# Redesigning a minibinder against a GntR-type DNA-binding domain, one swap at a time

The target is a bacterial HTH gntR-type domain-containing protein; GntR-family proteins are typically transcription regulators that bind DNA through a helix-turn-helix domain. The binder is a 71-residue minibinder. Every structure, ranking and binding effect described here was computed, and none was measured in a laboratory.

Target sequence: MNLDFSSEIPIYIQIAQSIEDGILNGILNEDEVIPSTTEISVKFKINPATVAKGFNLLVDEGIIYKRRGVGMFVSSGSKEKLIQKRKDKFYSNYIVSLIEEAKKLNISTADIIEMIRKGE

Starting design: DEENESGLSRAELRFITKNRIDEAAEILYDTKKAFKELGEEDTERRRRLRRRMAALRAIMAALRRRLKRLQ

The predicted pose of the binder on its target:
Amino acid sequence: MNLDFSSEIPIYIQIAQSIEDGILNGILNEDEVIPSTTEISVKFKINPATVAKGFNLLVDEGIIYKRRGVGMFVSSGSKEKLIQKRKDKFYSNYIVSLIEEAKKLNISTADIIEMIRKGE
Amino acid sequence: DEENESGLSRAELRFITKNRIDEAAEILYDTKKAFKELGEEDTERRRRLRRRMAALRAIMAALRRRLKRLQ
Repeated sequence: MNLDFSSEIPIYIQIAQSIEDGILNGILNEDEVIPSTTEISVKFKINPATVAKGFNLLVDEGIIYKRRGVGMFVSSGSKEKLIQKRKDKFYSNYIVSLIEEAKKLNISTADIIEMIRKGE
Repeated sequence: DEENESGLSRAELRFITKNRIDEAAEILYDTKKAFKELGEEDTERRRRLRRRMAALRAIMAALRRRLKRLQ
């Protein structure tokens, strides 16, 4: 987990995204315990309330769940849910920006397609 | 040094500065969301939100320079 105070993204969102990335990458598996709010707060020197806010985003989405007195755990089906969420956002997060930058640089659609094929 | 006149340690000053950066980032995040929800017809509101975002970015840049000096 890397927290970036030079980013315009608030820390609580960066925390939530780091956990989501861990689930998507297979580092955090279903029913695995997630580091506690205290562990993250101490390790990264951040306000515990900020860590809790990030965790609550994921609880609200059903990505993680709380077991009272034990900790926070990855929910069943979270990886599939996160994949679908990322697919639903793929166009707005990446394709729009690609098209806008290509317009600035006078890169044609044919050139974009060729660039994509090179990355395969 | 002016940074030590409050009696706070360098570590305490870094912690406070990080929190202020993050507070500004949260406000900027909410402001960007509000801006995206405005229509093209809301010219004056859009202009005001752009100015607010610019001010928040300037504040964050100044706080980040302060944080770097406290390393």

The starting design sat with two helices against the target. Its first helix did most of the work. F15 rested on target residues K45 and I46, and K18 on F5. D22 touched I11 and hydrogen-bonded to its backbone. E26 lay against P10 and Y12 and formed a salt bridge with K53, while Y29 covered P10 and I13. L28 lay against E8, and K32 paired with that same acid. The second helix added R57, also paired with E8, and R64, which hydrogen-bonded to the backbone of F5, S6 and S7.

Each design below changed the reference, meaning the best design so far. A design that ranked better became the new reference; otherwise the reference stayed.

Design 1. The swap was K18→Q, in the middle of the first helix, and it ranked far worse than the reference. K18 had lain against the target's F5. With glutamine there, the model settled on no trustworthy placement, so the new contacts are unknown. Glutamine is uncharged and a little shorter than lysine, but the contact with F5 alone doesn't explain so large a drop. The reference stayed.

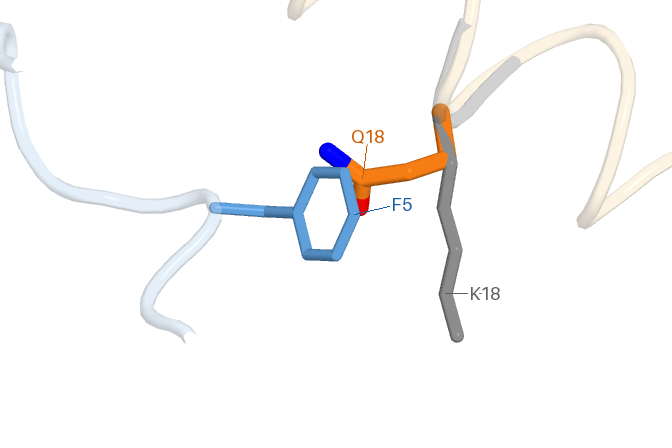
K18→Q near target residue F5, with the variant laid onto the earlier pose; the old side chain is gray, the new one orange and the target blue. These views use one predicted model apiece and draw its polar contacts as dashes; the text follows the consensus of the predictions, so the two can differ.

Design 2. Two swaps came together, L28→Q on the first helix and M60→I on the second, and the pair was predicted to impair binding severely. L28 had rested against the target's E8, while M60 had only grazed S7 and E8. Neither new side chain was placed reliably. Trading oily leucine for a polar amide may have weakened the packing, but the two effects can't be separated. The reference was unchanged.

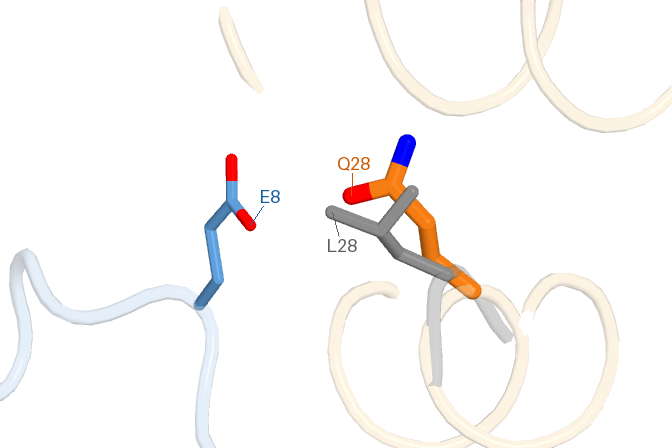
L28→Q beside target residue E8.

Design 3. E26→D shortened an acidic side chain on the first helix, and the design ranked worse. E26 had touched the target's P10 and Y12 while pairing with K53. Aspartate kept the salt bridge but lost the other two contacts. The likely reason is length: the charge survived, but the shorter side chain covered less of the surface. The reference held.

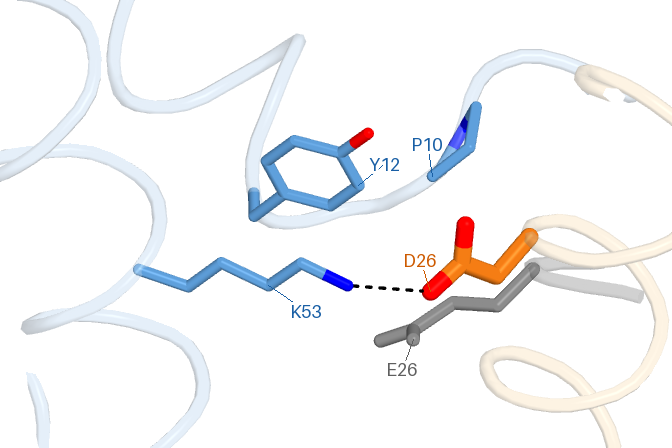
E26→D with target residues P10, Y12 and K53.

Design 4. Three first-helix swaps were made at once: K18→L, A25→G and E26→L. Together they ranked far worse. Before, K18 had met F5, A25 had lightly brushed E8 and P10, and E26 had covered P10 and Y12 and paired with K53. None of the replacements had a dependable position. Leucine can't pair with K53, which may have contributed, though the share of each swap is unknown. The design was not carried forward.

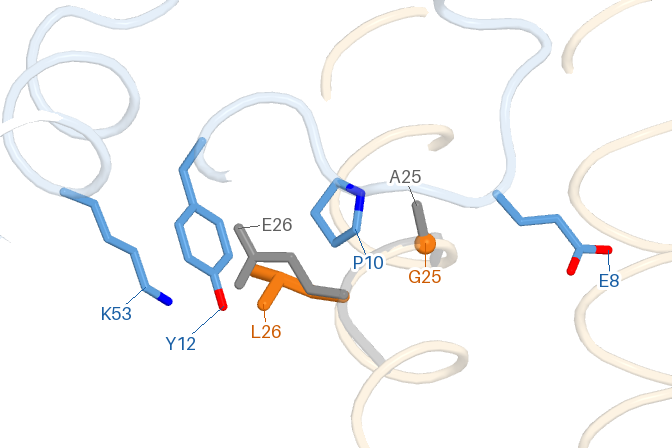
E26→L and A25→G near target residues E8, P10, Y12 and K53, with the variant laid onto the earlier pose.

Design 5. R57→M, on the second helix, was predicted to impair binding by a large margin. R57 had leaned on the target's E8 and formed a salt bridge with it. Methionine's pose couldn't be trusted. It is a long side chain but carries no charge, so the loss of a positive partner for E8 is a reasonable inference. The reference remained in place.

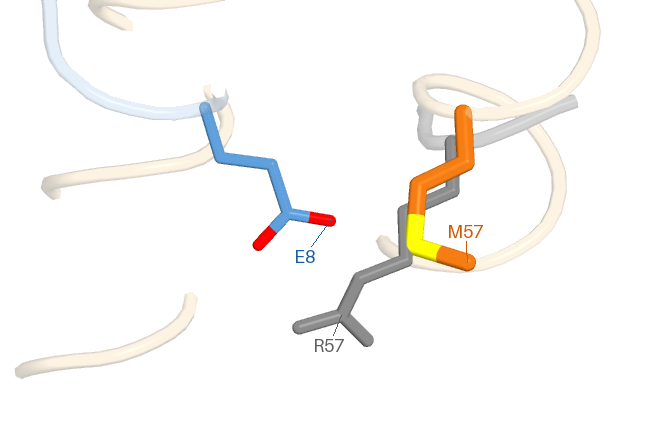
R57→M beside target residue E8.

Design 6. This design combined K32→E on the first helix with R57→M on the second, and it too ranked far worse. Both original residues had paired with the target's E8. The model gave no reliable position for either replacement. Here one positive charge was removed and another reversed, so repulsion between the new glutamate and E8 probably added to the harm. The design was set aside.

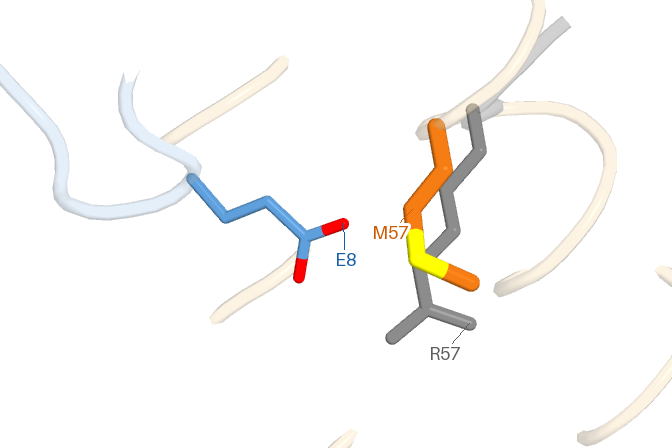
R57→M near target residue E8, with the variant laid onto the earlier pose.

Design 7. R64→I, on the second helix, ranked far worse. R64 had hydrogen-bonded to the backbone of the target's F5, S6 and S7 and had lain against S6. No placement of the isoleucine was dependable. Its side chain can't form hydrogen bonds, so that stretch of loop probably lost its polar partner. The reference did not change.

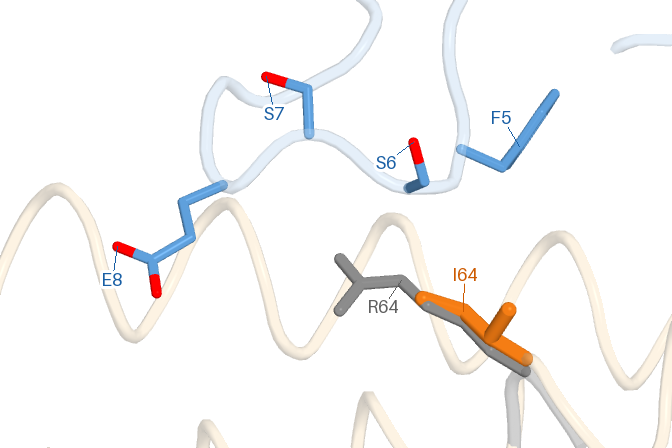
R64→I with target residues F5, S6, S7 and E8, with the variant laid onto the earlier pose.

Design 8. Three first-helix swaps came together, K18→L, E26→I and K32→N, and the design ranked worse. This time the model gave a readable pose. L18 still touched F5, and I26 still covered P10 and Y12. What disappeared were the salt bridges from E26 to K53 and from K32 to E8, and N32 found no steady contact. Losing those charge pairs is the likeliest reason, though the swaps weren't tested apart. The reference stayed.

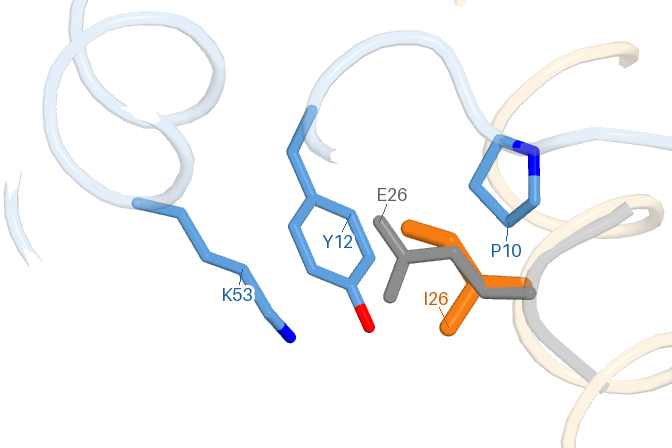
E26→I with target residues P10, Y12 and K53.

Design 9. D22→L and Y29→L, both on the first helix, were together predicted to impair binding strongly. D22 had touched the target's I11 and hydrogen-bonded to its backbone, while Y29 had covered P10 and I13. Neither leucine could be placed with confidence. A leucine side chain can't replace D22's hydrogen bond, which may explain part of the loss; the part played by Y29→L is unresolved. The design was dropped.

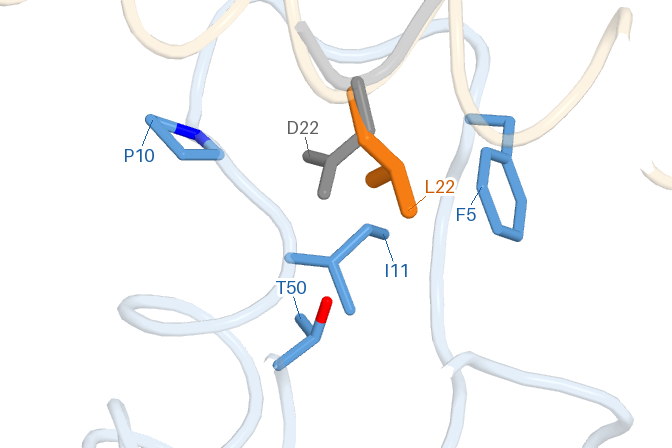
D22→L near target residues F5, P10, I11 and T50, with the variant laid onto the earlier pose.

Design 10. R64→L returned to the second helix and ranked far worse. The arginine's hydrogen bonds to the backbone of F5, S6 and S7 were again at stake, along with its contact with S6. The leucine had no trustworthy pose. Like isoleucine, it offers no polar group to the target's loop, so the same inference applies. The reference was kept.

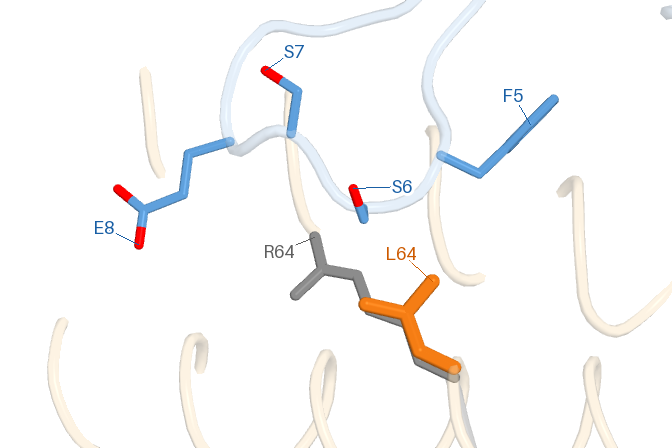
R64→L with target residues F5, S6, S7 and E8, with the variant laid onto the earlier pose.

Design 11. K18→W put a large aromatic side chain opposite the target's F5, and the design ranked far worse. The lysine had already rested on that phenylalanine, and two aromatic rings might seem a natural match. Yet the model found no convincing position for W18. Its bulk may have been hard to fit, but the contacts don't settle the matter. The reference carried on.

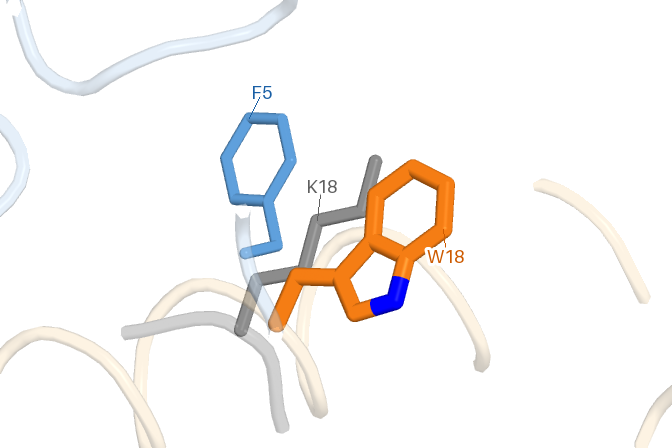
K18→W beside target residue F5.

Design 12. L28→Q on the first helix was paired with R64→M on the second, and the result ranked far worse. L28 had lain against the target's E8, while R64 had held the backbone of F5, S6 and S7. Both new side chains lacked a reliable placement. Methionine is flexible but can't supply arginine's hydrogen bonds, a probable cost, although the pair leaves each swap's share open. The reference was untouched.

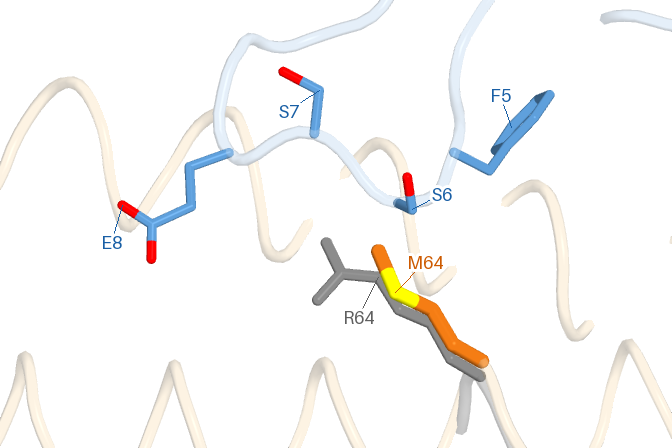
R64→M with target residues F5, S6, S7 and E8, with the variant laid onto the earlier pose.

Design 13. D22→F and E26→Q, on the first helix, were jointly predicted to impair binding by a wide margin. D22 had bonded to the backbone of I11; E26 had paired with K53 and covered P10 and Y12. Neither replacement was confidently positioned. Phenylalanine's side chain can't hydrogen-bond as aspartate does, and glutamine has no charge to offer K53. Either loss may have mattered. The reference stayed.

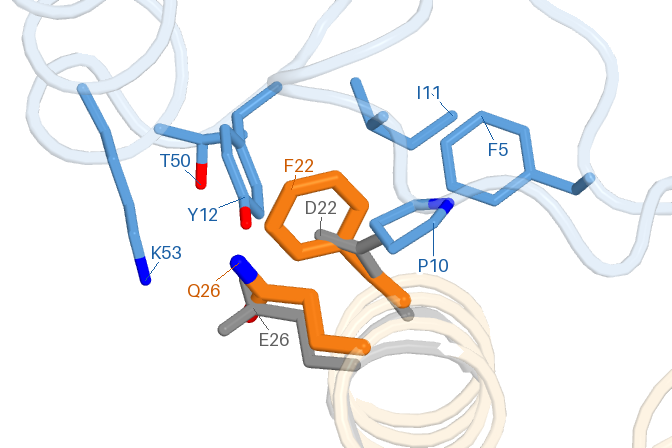
E26→Q and D22→F near target residues F5, P10, I11, Y12, T50 and K53, with the variant laid onto the earlier pose.

Design 14. A25→I and Y29→W, both on the first helix, were together predicted to improve binding, and this design became the new reference. A25 had only brushed E8 and P10; I25 lay firmly against E8, I9 and P10. W29 kept the contacts with P10 and I13 and added I9. Elsewhere, K18 gained a hydrogen bond to the backbone of F44, I21 reached F5, and D22 bonded to T50. Larger nonpolar side chains probably suited this mostly oily patch, but neither swap can claim the gain alone.

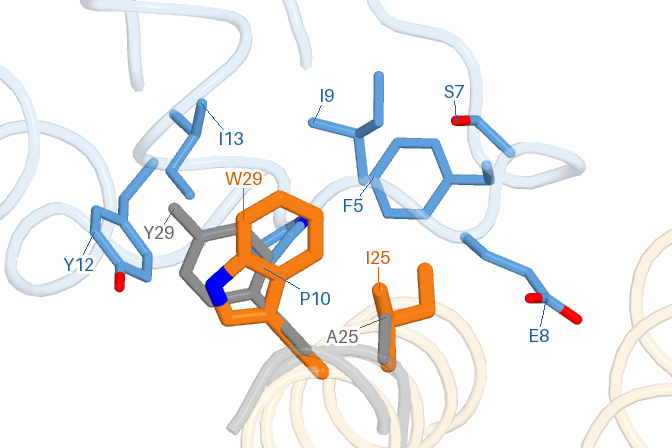
Y29→W and A25→I with target residues F5, S7, E8, I9, P10, Y12 and I13.

Design 15. K18→Q was tried again, now on the new reference, and it ranked far worse. K18 by this point touched F5 and hydrogen-bonded to the backbone of F44. Q18 had no dependable pose. Since glutamine can also form hydrogen bonds, the contacts offer no clear reason for the drop. The reference from design 14 remained.

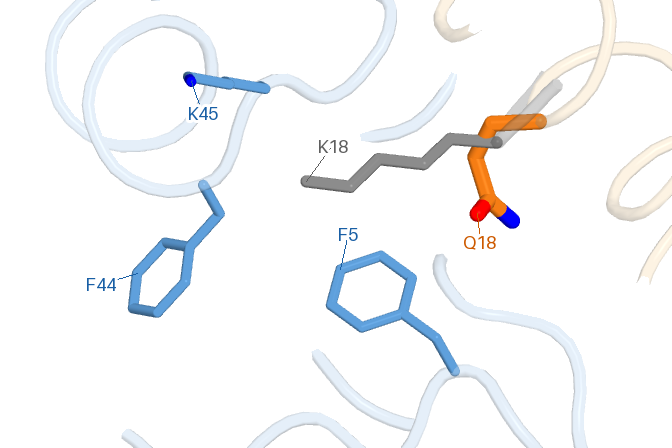
K18→Q with target residues F5, F44 and K45.

Design 16. Three first-helix swaps, R14→I, K18→Q and N19→D, were made together; the design ranked better and became the reference. R14 had made no steady contact, whereas I14 rested on the target's K45. Q18 kept F5 and the hydrogen bond to F44's backbone, and added one to K45's backbone. D19, like N19, only skimmed N47. The added contacts may account for the gain. K18→Q had failed twice alone, so its companions evidently mattered, though which one is unknown.

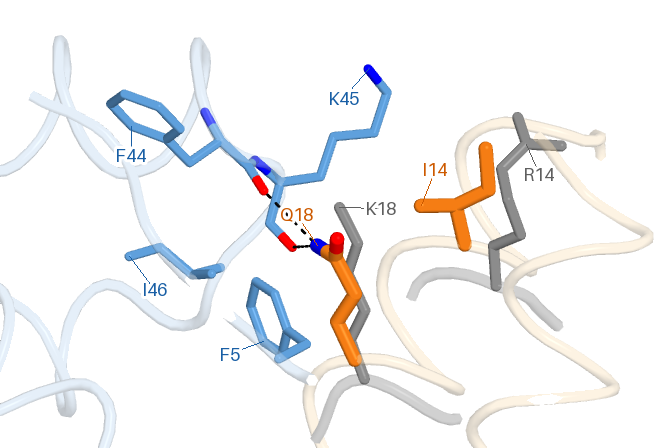
K18→Q and R14→I with target residues F5, F44, K45 and I46.

Design 17. A11→W and E26→S, on the first helix, left the predicted ranking about the same. A11 had scarcely met K45, while W11 lay well against it. S26, by contrast, lost Y12 and the salt bridge with K53 and kept only a faint touch on P10. The gain at one position may have offset the loss at the other, but the pair can't prove it. With no improvement, the reference stayed.

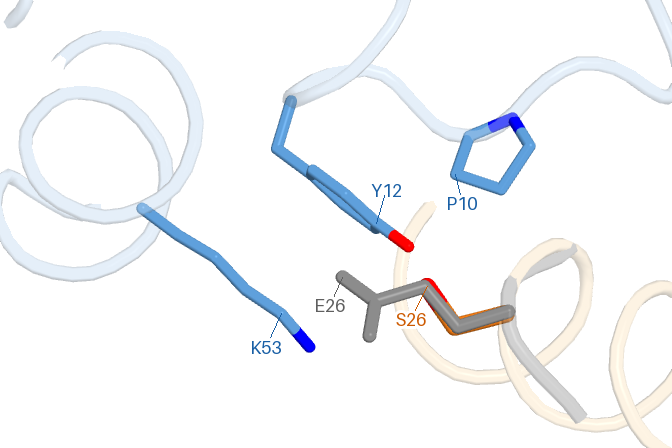
E26→S with target residues P10, Y12 and K53.

Design 18. D22→N, on the first helix, was predicted to improve binding, and it became the new reference. The listed contacts were identical before and after: residue 22 touched I11, hydrogen-bonded to its backbone and bonded to T50. The contacts therefore don't explain the gain. They do suggest that this spot needs a polar side chain able to hydrogen-bond, not a negative charge.

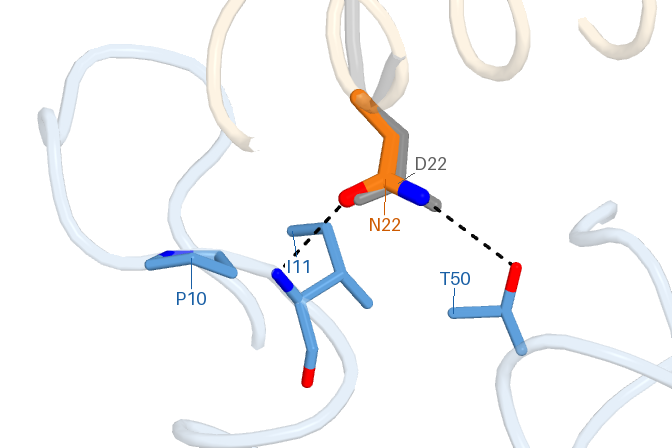
D22→N with target residues P10, I11 and T50.

Design 19. E26→W, on the first helix, ranked far worse. E26 had touched P10 and Y12 and paired with K53. The tryptophan could not be placed reliably. It is bulky and uncharged, so it can't form the salt bridge with K53, and its size may not have suited the space. The reference from design 18 stood.

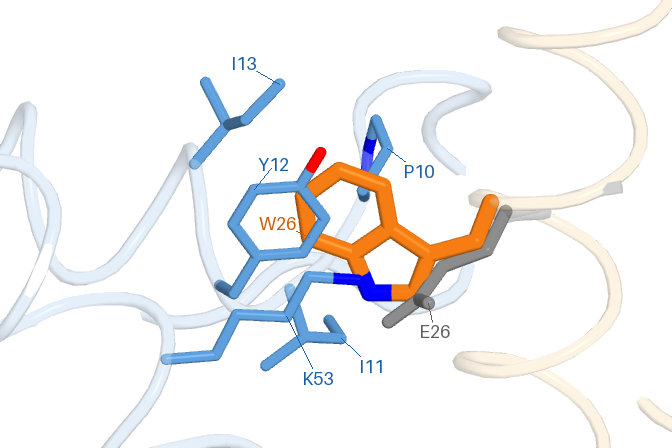
E26→W near target residues P10, I11, Y12, I13 and K53, with the variant laid onto the earlier pose.

The best design overall was design 18, which ranked far better than the start. It carried six swaps: R14→I, K18→Q, N19→D, D22→N, A25→I and Y29→W.

Final design: DEENESGLSRAELIFITQDRINEAIEILWDTKKAFKELGEEDTERRRRLRRRMAALRAIMAALRRRLKRLQ

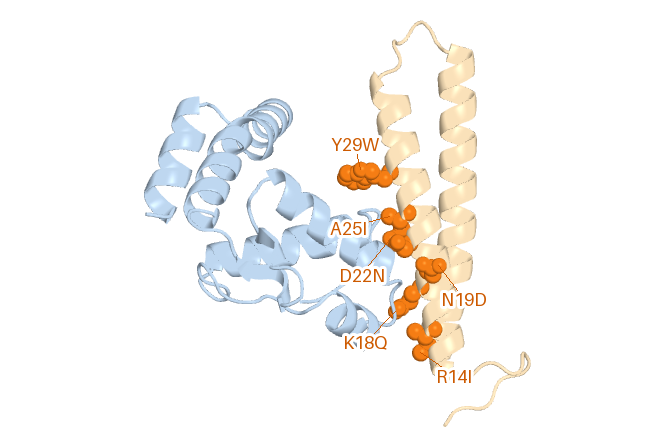
The whole final complex, with the target in pale blue, the binder in pale orange and the side chains that differ from the start as orange spheres.

What does this target want from a binder? The predictions favor a first helix that lays nonpolar bulk along the loop around I9 and P10. Isoleucine at 25 and tryptophan at 29 did this, though they were tested only as a pair. Position 22 calls for a small polar side chain that can hydrogen-bond to I11's backbone; asparagine ranked above aspartate, while leucine and phenylalanine appeared only in designs that fared badly.

Position 26 favors glutamate, long enough to cover P10 and Y12 and charged to pair with K53. Aspartate was too short and tryptophan failed outright. Serine was tolerated only alongside A11→W. Around E8, the predictions favor positive charge: keep R57, and probably K32, whose replacements were tested only in combinations. At 64, arginine holds the loop backbone of F5, S6 and S7, and no nonpolar substitute did well. Leucine at 28 is also best kept, with the caution that glutamine there was never tried alone.

Position 18 is the one to treat carefully. Glutamine failed by itself yet belonged to the best design once R14→I and N19→D came with it, so it should be judged with its neighbors. The broad advice is to fill the oily patch, match the target's charges, keep hydrogen bonds to its backbone, and avoid putting nonpolar side chains where those polar contacts are made.